Q: The target is the bacterial endoribonuclease YbeY: MEITIKNNQRLMRVNQRRVKQILKRSLQYLKDSGKLDSLFVAHYLLLEISVFFVNDRKMRELNLQYREKDKTTDVLSFPQIAFSNKRQASGIKVQSSKLKKRLSAFSLQAFDSRRMMLLGDIVINIPQAKRQAKEHGFTFYEEVAWLLIHGLLHLLGYDHEKNKYQAKKMREMEKQLLSCFKS

The starting binder is a nanobody: QVQLVESGGGSVQAGGSLRLSCAASGSTFIIINMGWYRQAPGKQRELVAAINIFGRANYADFVKGRFTISRDNAKNTVYLQMNSLKPEDTAVYYCKANQRRSAGNEEIYAYWGQGTQVTVSS

Predicted complex (target, then binder):
Amino acid sequence: MEITIKNNQRLMRVNQRRVKQILKRSLQYLKDSGKLDSLFVAHYLLLEISVFFVNDRKMRELNLQYREKDKTTDVLSFPQIAFSNKRQASGIKVQSSKLKKRLSAFSLQAFDSRRMMLLGDIVINIPQAKRQAKEHGFTFYEEVAWLLIHGLLHLLGYDHEKNKYQAKKMREMEKQLLSCFKS
Amino acid sequence: QVQLVESGGGSVQAGGSLRLSCAASGSTFIIINMGWYRQAPGKQRELVAAINIFGRANYADFVKGRFTISRDNAKNTVYLQMNSLKPEDTAVYYCKANQRRSAGNEEIYAYWGQGTQVTVSS
């Protein structure tokens, strides 16, 4: 499995090894507990995730472009795998082909050469994560862990914005994954 | 709405022990912090101990070493083990819980229990 991190902010240093470990542990938990889709289990060693660290301004641009909200946010996710049915998969959809194409082209180069299974992209607003950690009484990496778990669940097809049932389902999974990082 | 149900209060002799419990019910939202506050007559409510969903605890200086906070995330329950109790620990003890709806939502909601009396006799 491959986790690629691109840092597009300079406000603070982020330990990339810790970020990769959070995602790897989360995926391992889902696999071991039988909560990871059989397709992803079958291709587990070939899974790929891209993570982007951005600032408030870049996140606001992305949120406006892809969510039509002219405000910053803490995390955005861009799933690459649609979960098949006649209705939308329960992930966050990319609304602009320009961002999806640019992000996919940068990330999918390894996919094309080695048949990697790209789950998608997680974009984290690092300055906002720092502010939110303080408000929540978390360390920075506790907050980042939550944002990464949230983004990962969206790449795997969970959707907290579709209806109350789906939101409850995602929140229960978030709680289980957060418990994996108890000290 | 989240409801907090406290238990385990009562009267003990100085040097004794009590274990407080507080269970949160009614909401499936994630409880990010749980903790205990106390208020003695004529005094302001003060933090005793708090613990986050990751299990990281913090204590007021006056209770560190005598009290241990813990939580069971599956049950949304927080515990306070109080050892070596002193008459100065006599107060109403309140449970507090903070919840966040999810990542991508900045709103934090706080809830309080009704309080449980702890009385420590000389």

How does it sit?

A: Every structure and binding outcome here is a computed prediction, with no assay behind it. Numbering runs sequentially along each chain. The nanobody lies against a mostly helical surface. Its CDR1 and CDR2 residues Ile30, Ile32, Ile53 and Phe54 cover a hydrophobic patch that includes the target's Phe138, Trp146, Leu178 and Phe181. The binder's Arg56 forms a salt bridge with target Glu142, and its Arg100, in CDR3, pairs with target Asp74 and Glu143. This is our first reference, the design to beat.

Q: If I introduce F29L+F54H, does predicted binding go down?

A: Yes, it drops. In the reference, the binder's Phe29 rests on target Arg171, and its Phe54 nestles among target Phe138, Glu142, Leu178 and Phe181. The variant cannot be placed reliably. Histidine may be too polar for that pocket, but either swap could be responsible.

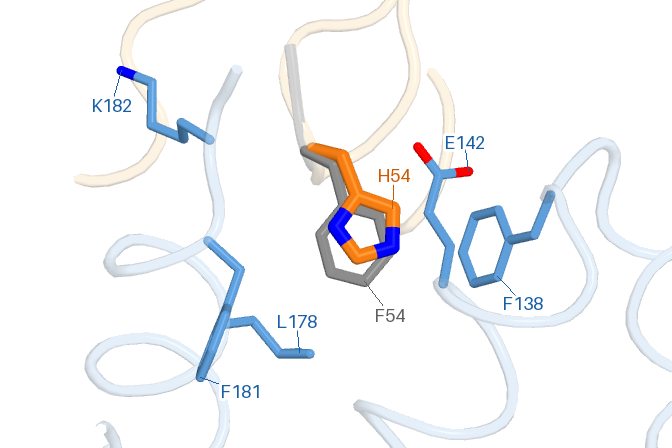
F54H overlaid on the reference pose near target Phe138, Leu178 and Phe181, with the old side chain gray, the new one orange and target residues blue. Only one of the repeated predictions is pictured each time, with dashes for its possible hydrogen bonds; the text goes by what most predictions agree on, which may be fewer bonds.

Q: Does S102D+E106P weaken or strengthen modelled binding?

A: It strengthens it, and this becomes the reference. In CDR3, Ser102 only grazed the target, whereas Asp102 lies against target His160 and forms a salt bridge with Arg171, despite the like charge of nearby Glu174. Pro106 trades a hydrogen bond to target Gln128 for contact with Gln132 and may stiffen the loop. Either swap could supply the gain.

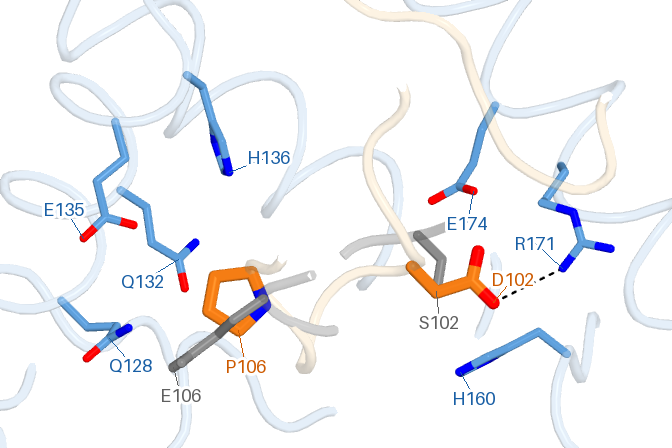
S102D and E106P with target Gln128, Gln132, His160, Arg171 and Glu174.

Q: Is F54K predicted to help or hurt?

A: It hurts badly, leaving no trustworthy pose. This lone swap removes the ring from the target's Phe138, Leu178 and Phe181. A flexible, charged lysine is probably a poor substitute there, even with target Glu142 close by.

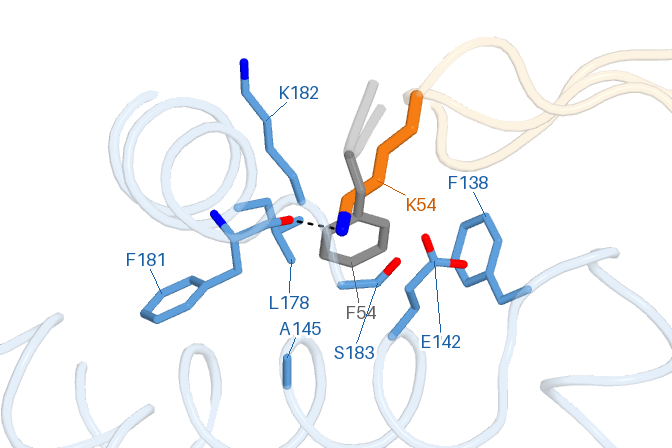
F54K near target Phe138, Glu142, Leu178 and Phe181.

Q: Does the A103G+G104Y variant retain less predicted affinity than the reference?

A: No, it retains about the same, so the reference stays. Gly103 loses alanine's contact with target His150. Tyr104 reaches target Arg67, Val75 and His160 but gives up glycine's backbone hydrogen bond to Asp74. With other contacts shifting too, gains and losses may cancel.

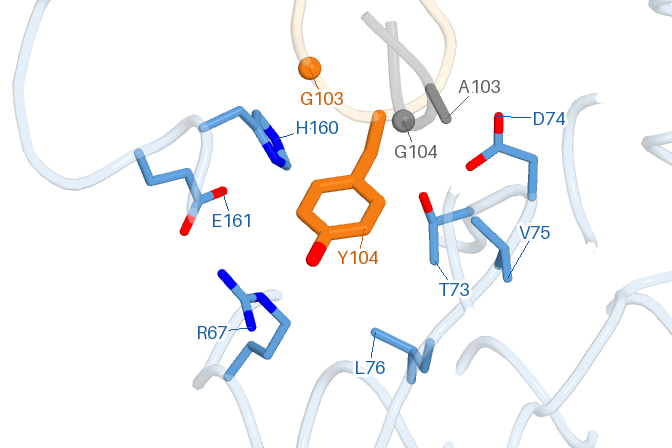
A103G and G104Y with target Arg67, Asp74, Val75 and His160.

Q: What's the computed binding outcome of T28V+G55R?

A: An improvement, and both swaps carry forward. In CDR2, Gly55 hardly met the target, while Arg55 hydrogen-bonds to the backbone of target Ser179. In CDR1, Val28 only brushes target Arg171, where Thr28 made a backbone hydrogen bond. Arginine's reach is the likelier explanation, though it is not tested alone.

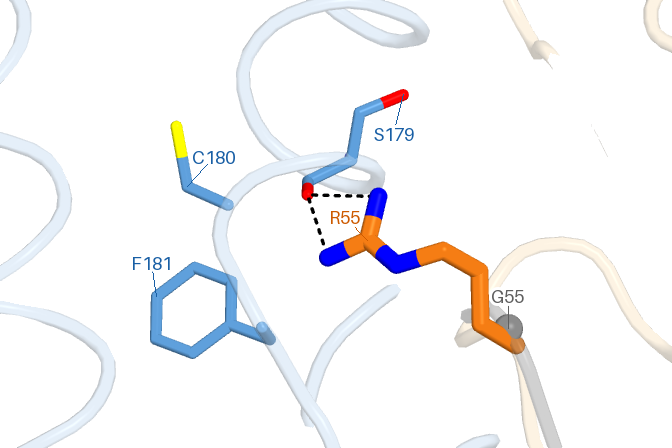
G55R beside target Ser179, Cys180 and Phe181.

Q: So if I introduce R56K+A103G, does modelled binding go down?

A: Yes, steeply, and the pose becomes uncertain. The binder's Arg56 held target Glu142 and the backbone of Gly137, while its Ala103 touched target His150. Since A103G was tolerated alongside G104Y, suspicion falls on lysine, which keeps the charge but lacks arginine's broad hydrogen-bonding head.

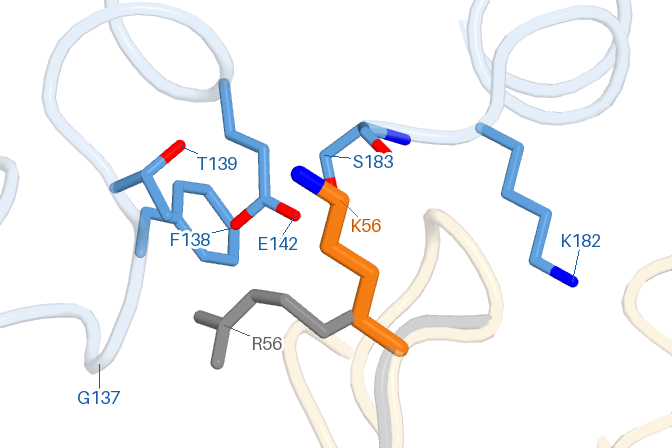
R56K overlaid on the reference pose near target Gly137, Thr139 and Glu142.

Q: Does I32L+R100E weaken or strengthen predicted binding?

A: It weakens it greatly. Leu32 keeps isoleucine's contacts with target His136, Phe138 and Trp146. Glu100 still hydrogen-bonds to target His136 but loses the salt bridge to Glu143, and the binder's Asp102 and Gly104 lose polar contacts too. Reversing the charge beside acidic target residues is the probable cause.

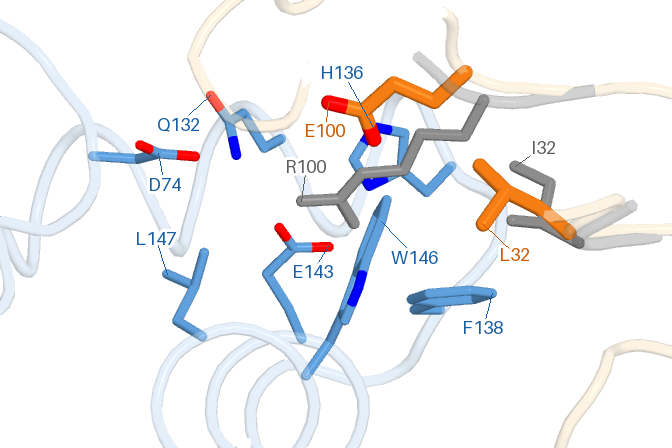
I32L and R100E with target Asp74, His136, Phe138, Glu143 and Trp146.

Q: Does N33D+D102E help or hurt in the predictions?

A: It hurts. In CDR1, Asp33 loses asparagine's hydrogen bond to the backbone of target His136, plausibly because a carboxylate cannot donate one. The longer Glu102 still touches target His160 but no longer pairs with Arg171. Either loss could matter.

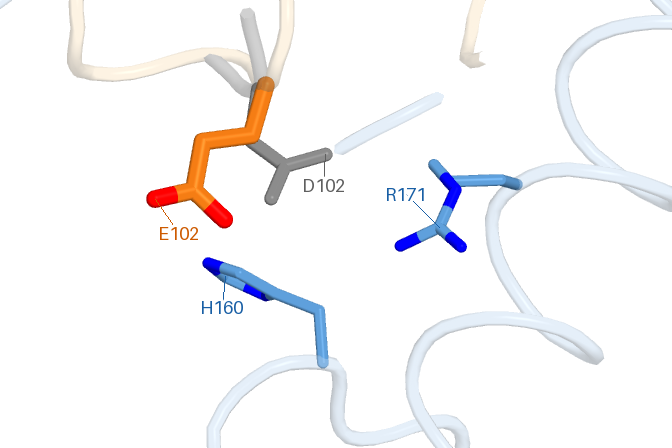
D102E with target His160 and Arg171.

Q: Is F54L+R100H expected to retain less affinity than the reference?

A: Yes, far less. Leu54 stays in the pocket but falls short of target Ala145 and Phe181. His100 still lies against target His136 and Trp146, without arginine's hydrogen bond or its salt bridge to Glu143. Both replacements seem too short, though their effects cannot be separated.

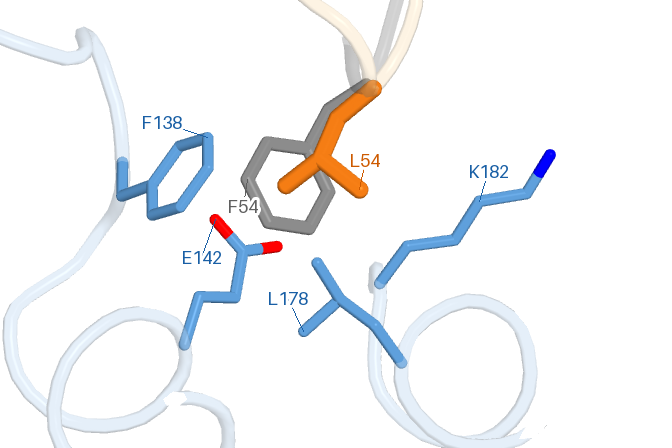
F54L near target Phe138, Glu142 and Leu178, with the old binder overlaid on the new pose.

Q: What's the predicted outcome of I30F+F54R?

A: A large reduction, with no dependable placement. The binder's Ile30 sat against target Trp146, Glu174 and Lys175, where a ring might be too bulky. Arg54 would bring charge into the hydrophobic pocket, as lysine did, which could be enough by itself.

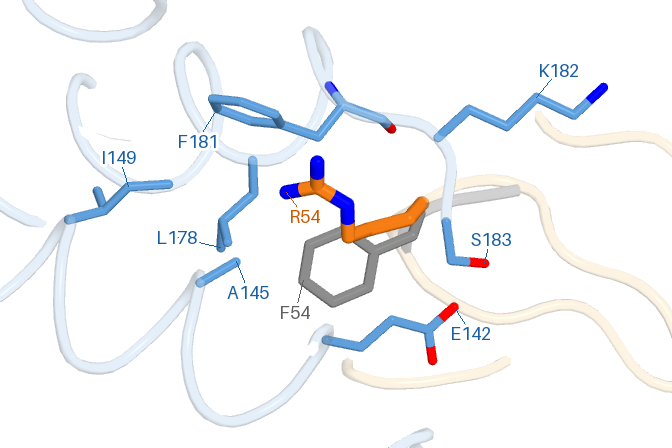
F54R overlaid on the reference pose near target Glu142, Leu178 and Phe181.

Q: If I introduce R100L+I108R, does computed binding go down?

A: Yes, sharply, and no clear pose emerges. Leucine cannot reproduce Arg100's bonds to target His136 and Glu143, while Arg108 puts a charge where isoleucine leaned on that same histidine. Both are plausible liabilities.

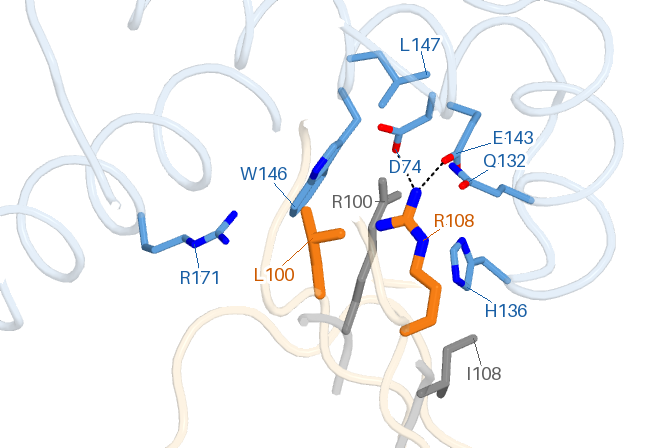
R100L and I108R near target His136, Glu143 and Trp146.

Q: Does N58D+Q99E weaken or strengthen modelled binding?

A: It strengthens it, giving a new reference. Neither position, in CDR2 and CDR3 respectively, keeps steady contact with the target before or after, so direct contacts don't explain the gain. The effect may be indirect: the binder's Asn105 gains hydrogen bonds to target Thr72 and Gln128, and its Pro106 now meets target His136.

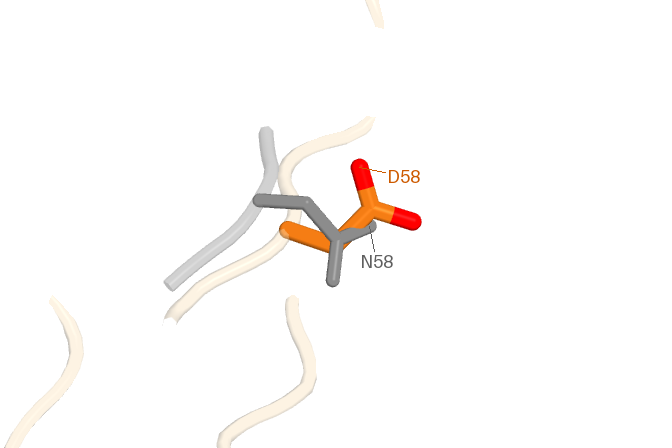
N58D, with no target residue close enough to draw.

Q: Is I30R+P106A predicted to help or hurt?

A: It hurts a great deal, and the binder's position is unresolved. Ile30 covered part of target Trp146, and Pro106 rested on target Gln132 and His136. Charge at the hydrophobic patch or a looser CDR3 could be to blame.

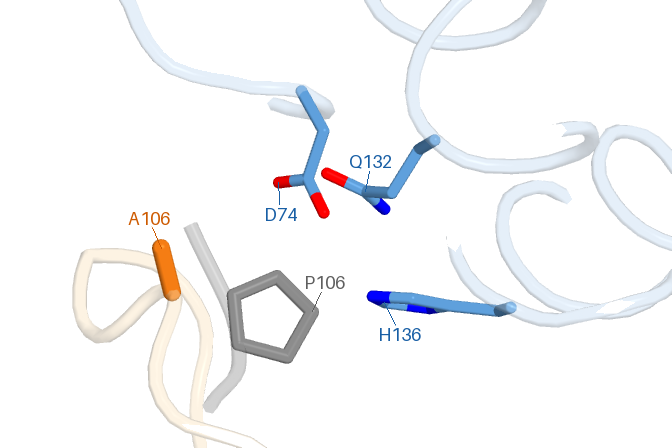
P106A overlaid on the reference pose near target Asp74, Gln132 and His136.

Q: Does the F29D variant retain less modelled affinity than the reference?

A: Yes, it retains less. Asp29 forms a salt bridge with target Arg171, but the ring's contact disappears, as does the backbone hydrogen bond that the binder's Val28 makes to that arginine in the current reference. An ion pair here apparently cannot repay those losses.

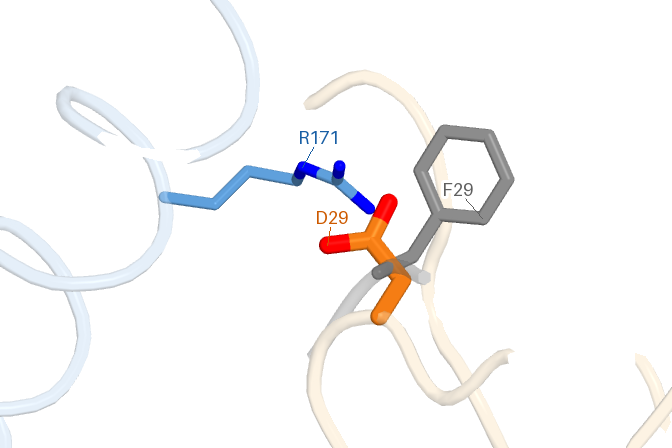
F29D beside target Arg171.

Q: What's the computed outcome of I53L+R56K?

A: A large reduction. Leu53 keeps its contacts with target Phe138 and Leu178 and adds Trp146. Lys56 hydrogen-bonds to target Ser183, but loses the Glu142 salt bridge and the bond to Gly137's backbone. Both designs containing R56K fare badly, which suggests arginine's shape matters, although that swap is never isolated.

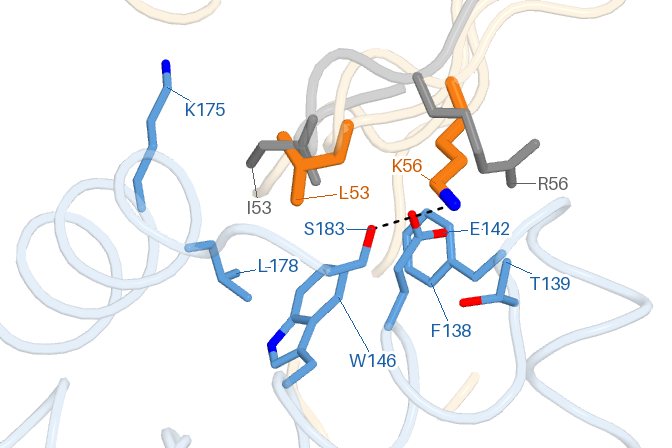
I53L and R56K with target Phe138, Glu142, Trp146, Leu178 and Ser183.

Q: So if I introduce F54Y, does predicted binding go down?

A: No, it goes up, and the swap is kept. Tyr54 preserves the ring's contacts with target Phe138, Glu142, Leu178 and Phe181 and adds hydrogen bonding to the backbone at Glu142 and Trp146. The hydroxyl probably finds polar partners while the large ring still fills the pocket. The gain comes even though the binder's Asn105 loses its hydrogen bonds.

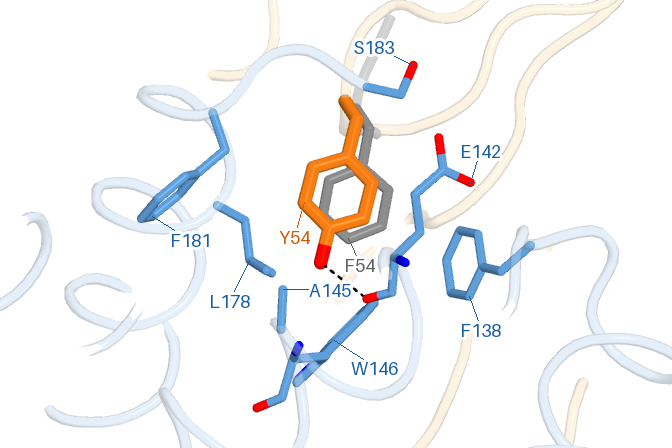
F54Y among target Phe138, Glu142, Trp146, Leu178 and Phe181.

Q: Which design comes out best overall?

A: That last one, combining T28V+F54Y+G55R+N58D+Q99E+S102D+E106P. It is predicted to bind far better than the start, with a confidently modelled interface. Its sequence is: QVQLVESGGGSVQAGGSLRLSCAASGSVFIIINMGWYRQAPGKQRELVAAINIYRRADYADFVKGRFTISRDNAKNTVYLQMNSLKPEDTAVYYCKANERRDAGNPEIYAYWGQGTQVTVSS

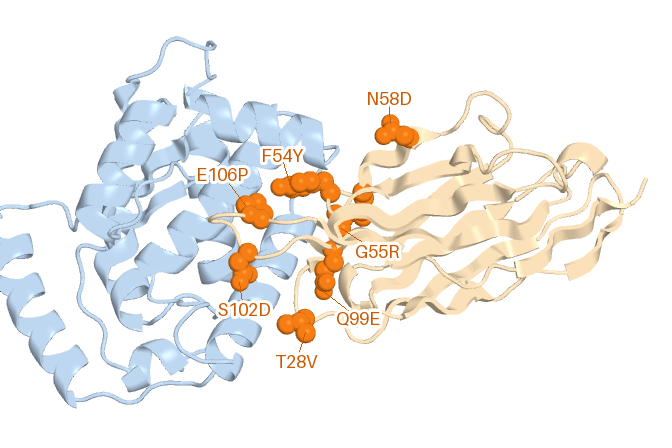
The final complex, with the target pale blue, the binder pale orange and side chains that differ from the start as orange spheres.

Q: What does this target want from a binder?

A: The predictions favor a large aromatic ring at binder position 54, best of all tyrosine, with nonpolar residues at 30, 32 and 53 covering the target's Phe138, Trp146 and Leu178. Around that core they favor Arg56 and Arg100 facing target Glu142 and Glu143, Phe29 and Asp102 at target Arg171, and Asn33 bonding to the backbone of target His136. Arg55 and Pro106 belong to improved designs, though much of this evidence comes from paired swaps.

They disfavor charge in the hydrophobic pocket, trading the ring at 29 for a salt bridge, and replacing either arginine at 56 or 100, even when the substitute keeps the same charge.